# Reading a nanobody interface on SsrA-binding protein

Our target was SsrA-binding protein from Chloroflexota, the partner of tmRNA in rescuing stalled bacterial ribosomes. The site spanned several β-strands and nearby loops and helices, mixing hydrophobic side chains with charged ones.

Here is the target sequence: MNEEQDAIKVVSRNRRASHDYHLERTFQAGLVLTGPEIKSIRAHNINLQDGFVQEREGELWLMNVHIKVYEQAGIYGLSDPLRPRKLLLRRKEIAQIITRMRERGYTAIPTMVFLQRGRAKIEIALAKGKKLYDKRADEAKRESERQIRQALKGRDRE

And here is the starting nanobody: EVKLVESGGGLVQPGGSLRLSCAASGFTFYSYYMGWYRQTPGKQRDLVADIYLSDLMAYGDSVKGRFTISRDNTKNTVYLQMNSLKPEDTAVYYCAARDIGSVPPLYWGQGTQVTVSS

The predicted pose of the binder on its target:
């Protein structure tokens, strides 16, 4: 057994994930990608910030992840750099993630993209919005948590 | 209180082996990425190895094939097996913990000295 071949090369991390969320559990997933997108990922031209997971008809999709469109070589039908990408997971994992995402205050987000055995894969974490500034009385403001997150974008923090 | 306590450092001849251990307490160990870093005087800490929650492992280029990171969640311990040691590996080795999704480590150990000399 050659352990070096099982090691990963981390390509990009979601630098805001642990700042904005309390993260609990991770899953590794494959991605349905085009050849140009794979090339961009290998060149580190992917941004996970603002990425999230969405359920559609029993499958999971990676949303709002920017992958640079590699081409001036482009033929007709250039890819949208923000197109949704299907996540490849075991059926049991998909069900677990969907069930948790239906609980109030939960979502799922990408934490890192990496290469393993030449394939691009992504780590997804179950995420719950952090209590802003640790105030207990803020529970009733969950509908406004999106607004608070947006309002805080004026101060850049890692 | 979070504590990371390294052990297993020492003096070893080139070509030798050491196994470092890091005992962790004060946090939910299995929910953290764990790693080893090393530092020589006057230099920044360099990544040696990371281990993620699903046992994915990443290594610094200079140690690939020689070092192996592992973790035992039942003992709240992370290990670094160091084989084929070289004088260049001489450094203080630090255990580190990162919350899921955190880029810099949140917690550091005190460090253990590894010295490789003939």
């Amino acid at each position: 057994m050659n352990e070096e071949q099982d090691a990963i090369k981390v390509v990009s991390r979601n630098r805001r994930a642990s700042h904005d969320y309390h993260l609990e559990r991770t899953f590794q997933a494959g991605l349905v990608l085009t050849g140009p997108e794979i090339k961009s990922i290998r060149a580190h031209n992917i941004n996970l910030q603002d990425g999230f997971v969405q359920e559609r008809e029993g499958e999971l999709w990676l949303m709002n992840v920017h992958i640079k469109v590699y081409e001036q070589a482009g033929i007709y039908g250039l890819s949208d750099p923000l197109r949704p990408r299907k996540l490849l997971l075991r059926r049991k994992e998909i069900a677990q993630i969907i069930t948790r995402m239906r609980e109030r205050g939960y979502t799922a987000i990408p934490t890192m993209v990496f290469l393993q055995r030449g394939r691009a894969k992504i780590e997804i974490a179950l995420a719950k919005g952090k209590k802003l500034y640790d105030k207990r009385a803020d529970e009733a403001k969950r509908e406004s948590e999106r607004q608070i997150r947006q309002a805080l974008k004026g101060r850049d923090r890692e | 209180e979070v504590k990371l306590v390294e052990s297993g450092g020492g003096l070893v001849q080139p070509g030798g082996s050491l196994r470092l251990s890091c005992a962790a307490s004060g946090f939910t160990f299995y929910s953290y990425y764990m790693g080893w870093y090393r530092q020589t005087p006057g230099k920044q800490r360099d990544l040696v190895a990371d281990i993620y929650l699903s046992d994915l492992m990443a290594y610094g280029d200079s140690v690939k094939g020689r070092f192996t990171i592992s973790r035992d969640n039942t003992k709240n311990t992370v290990y670094l097996q160091m084989n084929s040691l070289k004088p260049e590996d001489t450094a203080v080795y630090y255990c580190a913990a990162r919350d899921i999704g955190s880029v810099p480590p949140l917690y550091w150990g005190q460090g253990t000295q590894v010295t490789v000399s003939s």

Nothing here was measured: the structures were computed, and every statement about binding was inferred from them. Residues are numbered sequentially along each chain, without an antibody scheme. Every edit was in the binder, and we will compare each mutant with the parent sequence, meaning the best design up to that point.

## 1. Met57→Ala

Met57→Ala, in CDR2, greatly reduced predicted binding. The backbone of Met57 had hydrogen-bonded to the backbone of target Ile8, and the mutant could not be placed reliably. Alanine can make that same bond, so this contact does not explain the loss.

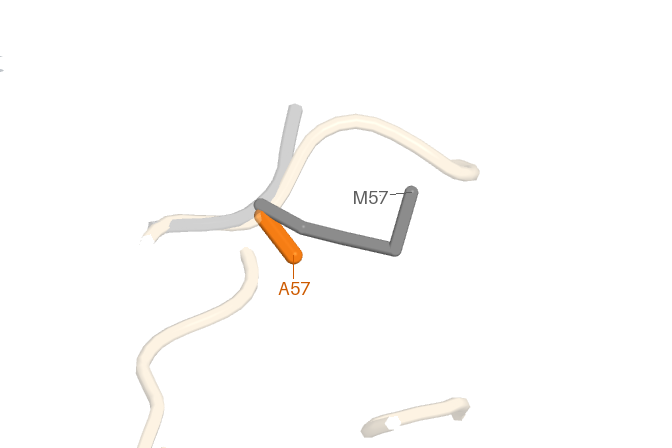
Met57→Ala overlaid on the parent pose, old side chain gray and new orange, with no target residue (blue in other close-ups) near enough to draw. Each close-up shows one of several predicted models, with close polar atoms joined by dashes; a bond that most other predictions lack is treated as absent in the text.

## 2. Gly101→Leu

With Gly101→Leu, in CDR3, predicted binding was sharply reduced. The glycine had brushed target Asn14, Ala17, Ser18, Leu23 and Thr111, and the mutant had no dependable pose. Glycine lacks a side chain, so leucine probably needed more room than this spot offered.

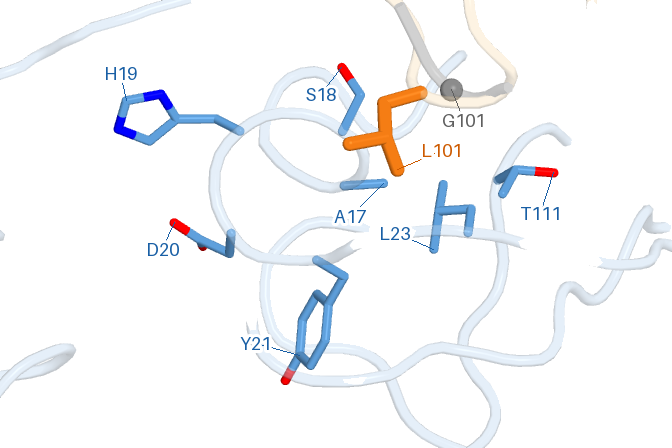
Gly101→Leu overlaid on the parent pose, near target Ala17, Ser18, Leu23 and Thr111.

## 3. Tyr52→Phe

Back in CDR2, Tyr52→Phe strongly reduced predicted binding. The tyrosine had rested against target Ile8 and Met112 and hydrogen-bonded to Arg13, whereas the mutant's placement was uncertain. Phenylalanine keeps the ring and loses only the hydroxyl, which suggests that the hydrogen bond mattered.

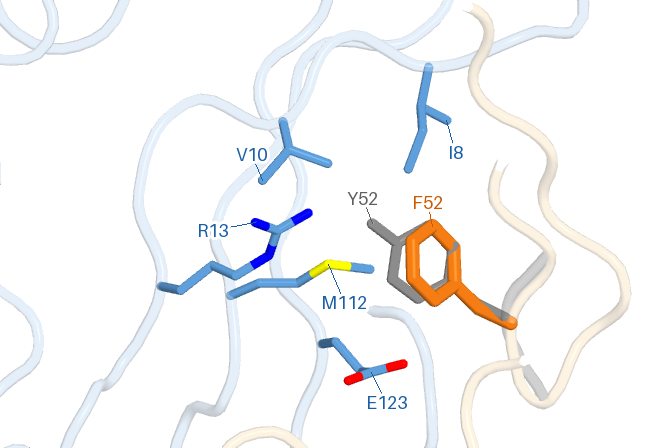
Tyr52→Phe on the parent pose, with target Ile8, Arg13 and Met112.

## 4. Leu56→Thr

Predicted binding was much reduced by Leu56→Thr. This CDR2 leucine had nestled against target Ile8, Gln28 and Phe114, and no convincing complex emerged without it. Threonine, shorter and more polar, presumably covered that largely hydrophobic patch poorly.

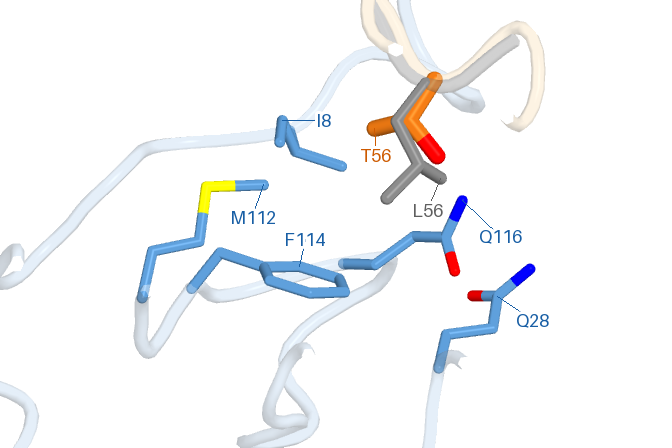
Leu56→Thr on the parent pose, beside target Ile8, Gln28 and Phe114.

## 5. Tyr59→Ile

Tyr59→Ile, also in CDR2, reduced predicted binding by a wide margin. The tyrosine had lain against target Ala7, while the mutant gave no trustworthy pose. Perhaps a branched side chain could not replace the flat ring.

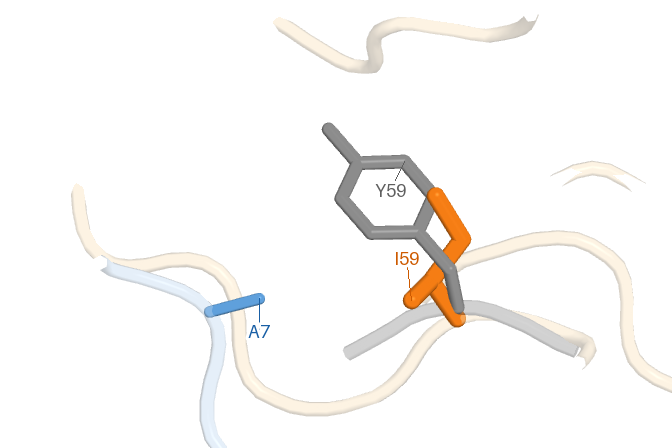
Tyr59→Ile on the parent pose, next to target Ala7.

## 6. Ile100→Val

In CDR3, Ile100→Val reduced predicted binding. The isoleucine had packed against target Leu23, Glu24 and Thr26 along a strand. The mutant's contacts were uncertain, but valine is one carbon smaller and may have filled that surface less well.

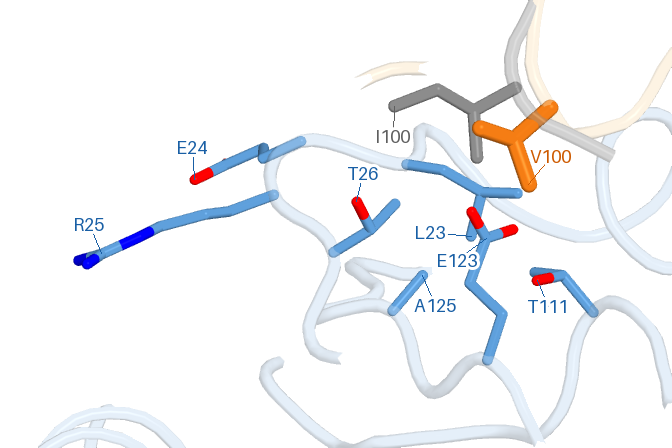
Ile100→Val on the parent pose, with target Leu23, Glu24 and Thr26.

## 7. Asp99→Glu and Val103→Glu

Together, the CDR3 edits Asp99→Glu and Val103→Glu improved predicted binding. Binder Val103 had simply leaned on target Arg13 and Arg15; glutamate kept the packing against Arg13 and formed salt bridges with both. Binder Asp99 had lacked a consistent partner, and Glu99 sat near target Asp138, a like charge.

Pairing an acid with the arginines is the tempting explanation, but neither edit was tested alone. Both were carried into the parent sequence.

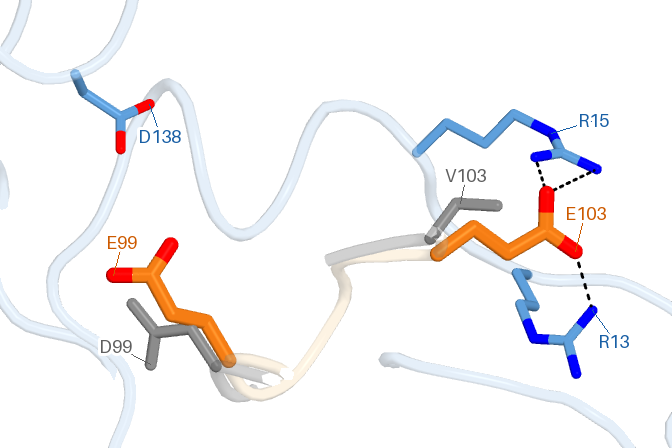
Asp99→Glu and Val103→Glu, with the old binder overlaid on the new pose, near target Arg13, Arg15 and Asp138.

## 8. Leu106→Pro

Leu106→Pro left predicted binding greatly reduced. This CDR3 leucine had only grazed target Lys141 and Glu145, yet the mutant could not be positioned with confidence. Such light contacts explain little, and proline may instead have distorted the loop.

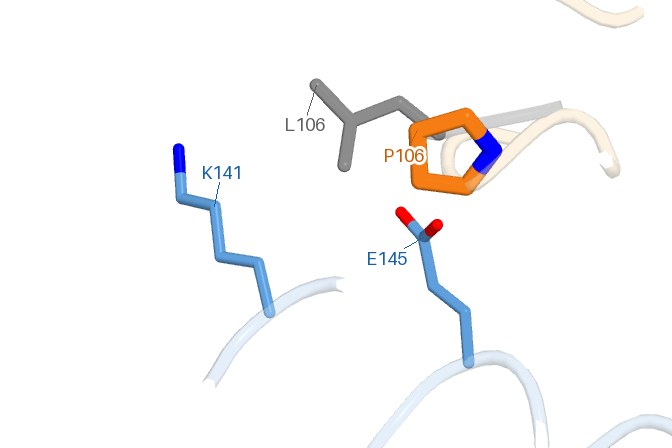
Leu106→Pro on the parent pose, near target Lys141 and Glu145.

## 9. Tyr52→Phe and Met57→Pro

When Tyr52→Phe was combined with Met57→Pro, predicted binding was severely reduced. No reliable pose remained. Chemically, these CDR2 edits removed the hydroxyl that had bonded to target Arg13 and the backbone NH of the residue paired with target Ile8. The phenylalanine had been costly alone, so we cannot assign proline its share.

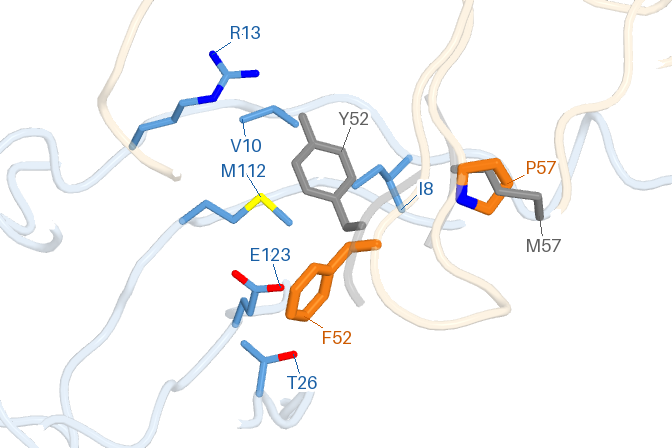
Tyr52→Phe and Met57→Pro on the parent pose, with target Ile8, Arg13 and Met112.

## 10. Pro104→Ser

Predicted binding was improved by Pro104→Ser, in CDR3. The proline had packed against target Arg149, whereas serine only skimmed that residue and Glu145. Elsewhere, binder Leu56 regained the contact with target Gln28 seen in the starting design.

Notice that the local contact became lighter, so it offers no obvious reason for the gain. A freer backbone may have let the binder settle better. Serine joined the parent sequence.

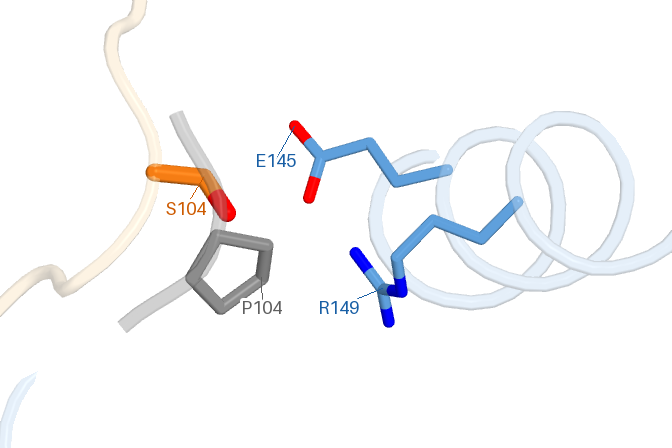
Pro104→Ser beside target Glu145 and Arg149.

## 11. Tyr33→Arg

In CDR1, Tyr33→Arg greatly reduced predicted binding. The tyrosine had hydrogen-bonded to target Glu123. You might expect arginine to form a salt bridge there, but no credible pose emerged. The ring's shape and reach may have mattered more than an opposite charge.

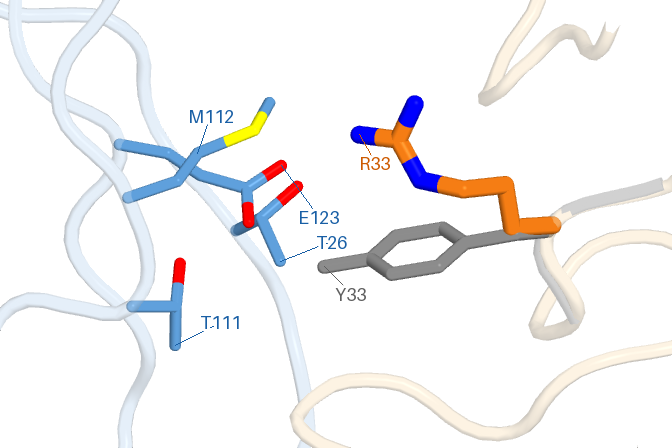
Tyr33→Arg on the parent pose, with target Thr26, Met112 and Glu123.

## 12. Ile100→Trp

With Ile100→Trp, predicted binding was heavily reduced. The isoleucine's packing against target Leu23, Glu24 and Thr26 gave way to an uncertain complex. The indole was probably too bulky, and since the smaller valine had also lost ground, this position seemed to need a close fit.

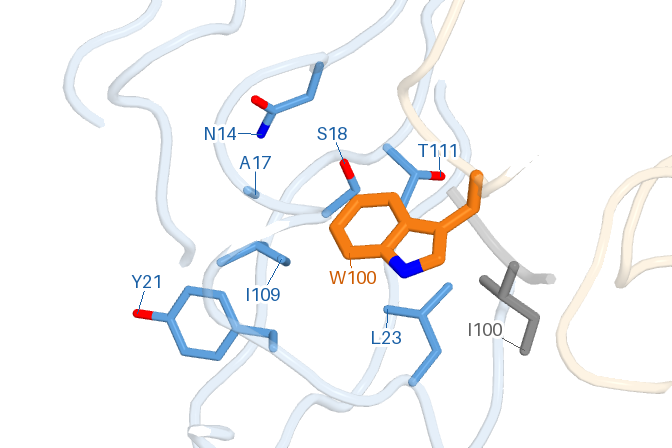
Ile100→Trp among target Asn14, Ser18, Tyr21, Leu23 and Thr111.

## 13. Tyr59→Leu and Ser104→Tyr

The pairing of Tyr59→Leu in CDR2 with Ser104→Tyr in CDR3 reduced predicted binding. Leucine kept the contact with target Ala7, which binder Met57 now touched too. The new tyrosine packed against target Arg149 and hydrogen-bonded to it, where serine had made only glancing contact. These added contacts do not explain the decline, and neither edit can be blamed alone.

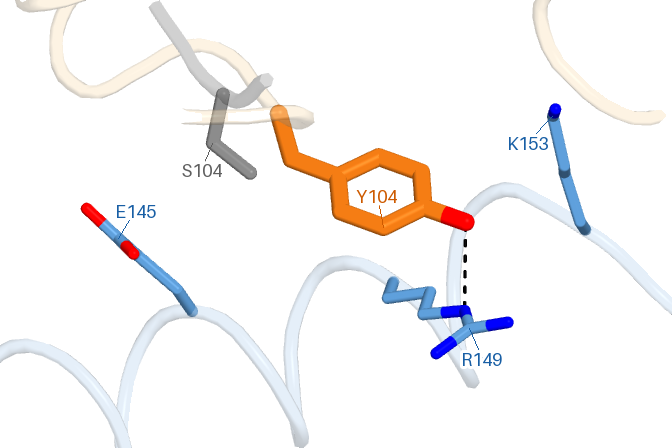
Ser104→Tyr with target Glu145, Arg149 and Lys153.

## 14. Ile100→Val

Tried on the updated parent sequence, Ile100→Val greatly reduced predicted binding. Valine still touched target Leu23, but exchanged Glu24 and Thr26 for Thr111 and a backbone hydrogen bond to target Ser18. The pose shifted, with binder Tyr52 gaining contact with target Val10 and binder Glu103 losing its packing against target Arg13. Isoleucine thus appeared to help hold the wider interface in register.

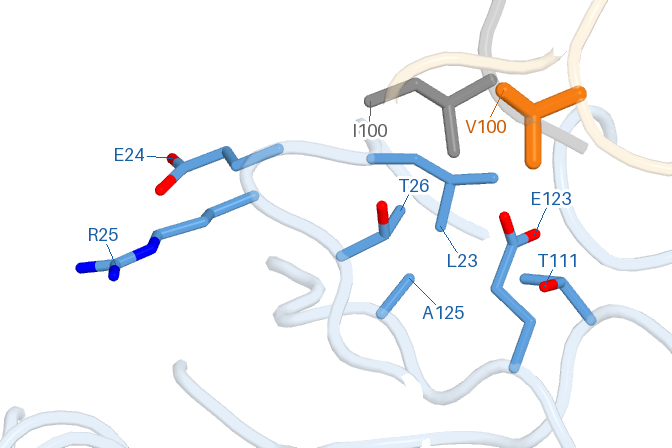
Ile100→Val with target Leu23, Glu24, Thr26 and Thr111.

## 15. Gly101→Asn

Predicted binding was sharply reduced by Gly101→Asn. Where glycine had lightly touched target Asn14, Ser18 and Leu23, asparagine hydrogen-bonded to the Asn14 backbone and packed against target Leu23 and Thr111. Those contacts look helpful, but both a polar and a hydrophobic replacement had now fared badly. CDR3 probably depended on glycine's small size or backbone freedom.

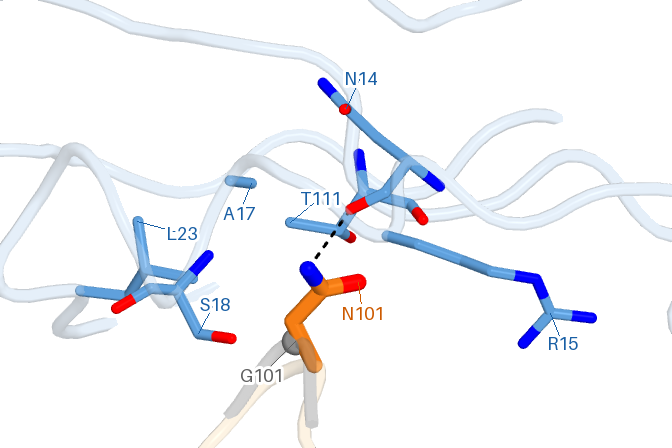
Gly101→Asn among target Asn14, Ser18, Leu23 and Thr111.

## 16. Ser102→Glu

Ser102→Glu, in CDR3, strongly reduced predicted binding. Serine had scarcely reached target Ser18, while glutamate hydrogen-bonded to it. That bond does not account for the result, though bringing a charge into the interface without a positive partner may have been costly.

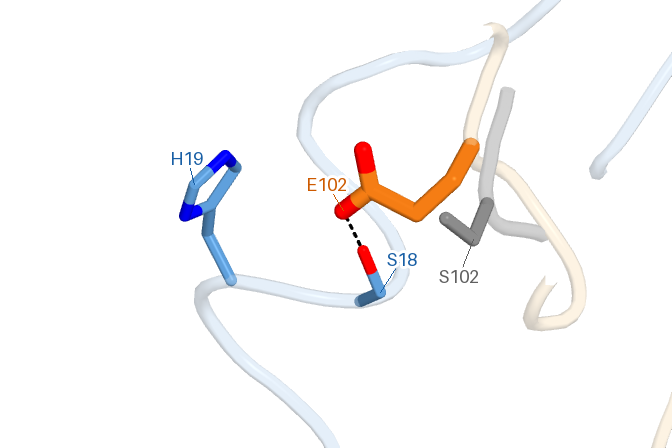
Ser102→Glu beside target Ser18 and His19.

## What this target wants from a binder

The best design was mutant 10, carrying Asp99→Glu, Val103→Glu and Pro104→Ser. Its predicted binding was greatly improved over the start, and its interface was modelled with moderate confidence.

Here is its sequence: EVKLVESGGGLVQPGGSLRLSCAASGFTFYSYYMGWYRQTPGKQRDLVADIYLSDLMAYGDSVKGRFTISRDNTKNTVYLQMNSLKPEDTAVYYCAAREIGSESPLYWGQGTQVTVSS

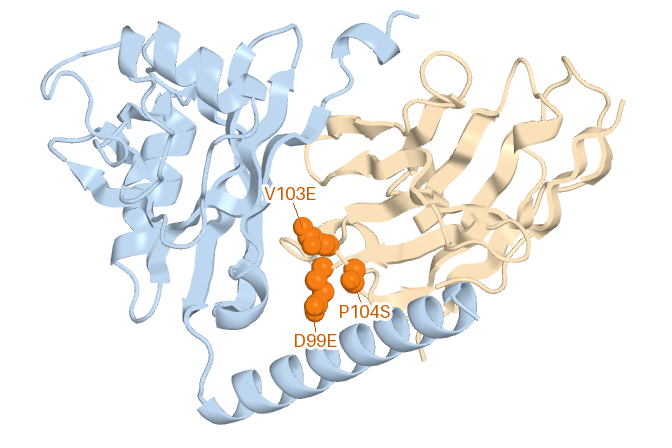
The final complex, with the target pale blue, the binder pale orange and the side chains that differ from the start as orange spheres.

In CDR1 and CDR2, the predictions favored tyrosines at 33 and 52, hydrogen-bonding to target Glu123 and Arg13 respectively. They also favored binder Leu56 against target Ile8, Gln28 and Phe114, binder Met57 with its backbone paired to target Ile8, and binder Tyr59 over target Ala7.

In CDR3, they favored isoleucine at 100 against the target strand, followed by glycine and serine, and serine over proline at 104. Glutamates at 99 and 103 were favored as a pair. In the final model, binder Glu99 formed a salt bridge with target Lys141, while binder Glu103 packed against target Arg13 and Arg15 and formed a salt bridge with the latter.

The predictions argued against replacing the contact tyrosines, shortening residue 56 or 57, resizing 100, enlarging 101, or placing glutamate at 102 or proline at 106. Extra contacts alone were no guarantee of better predicted binding, and added charge seemed to suit this surface only where both its partner and its shape matched.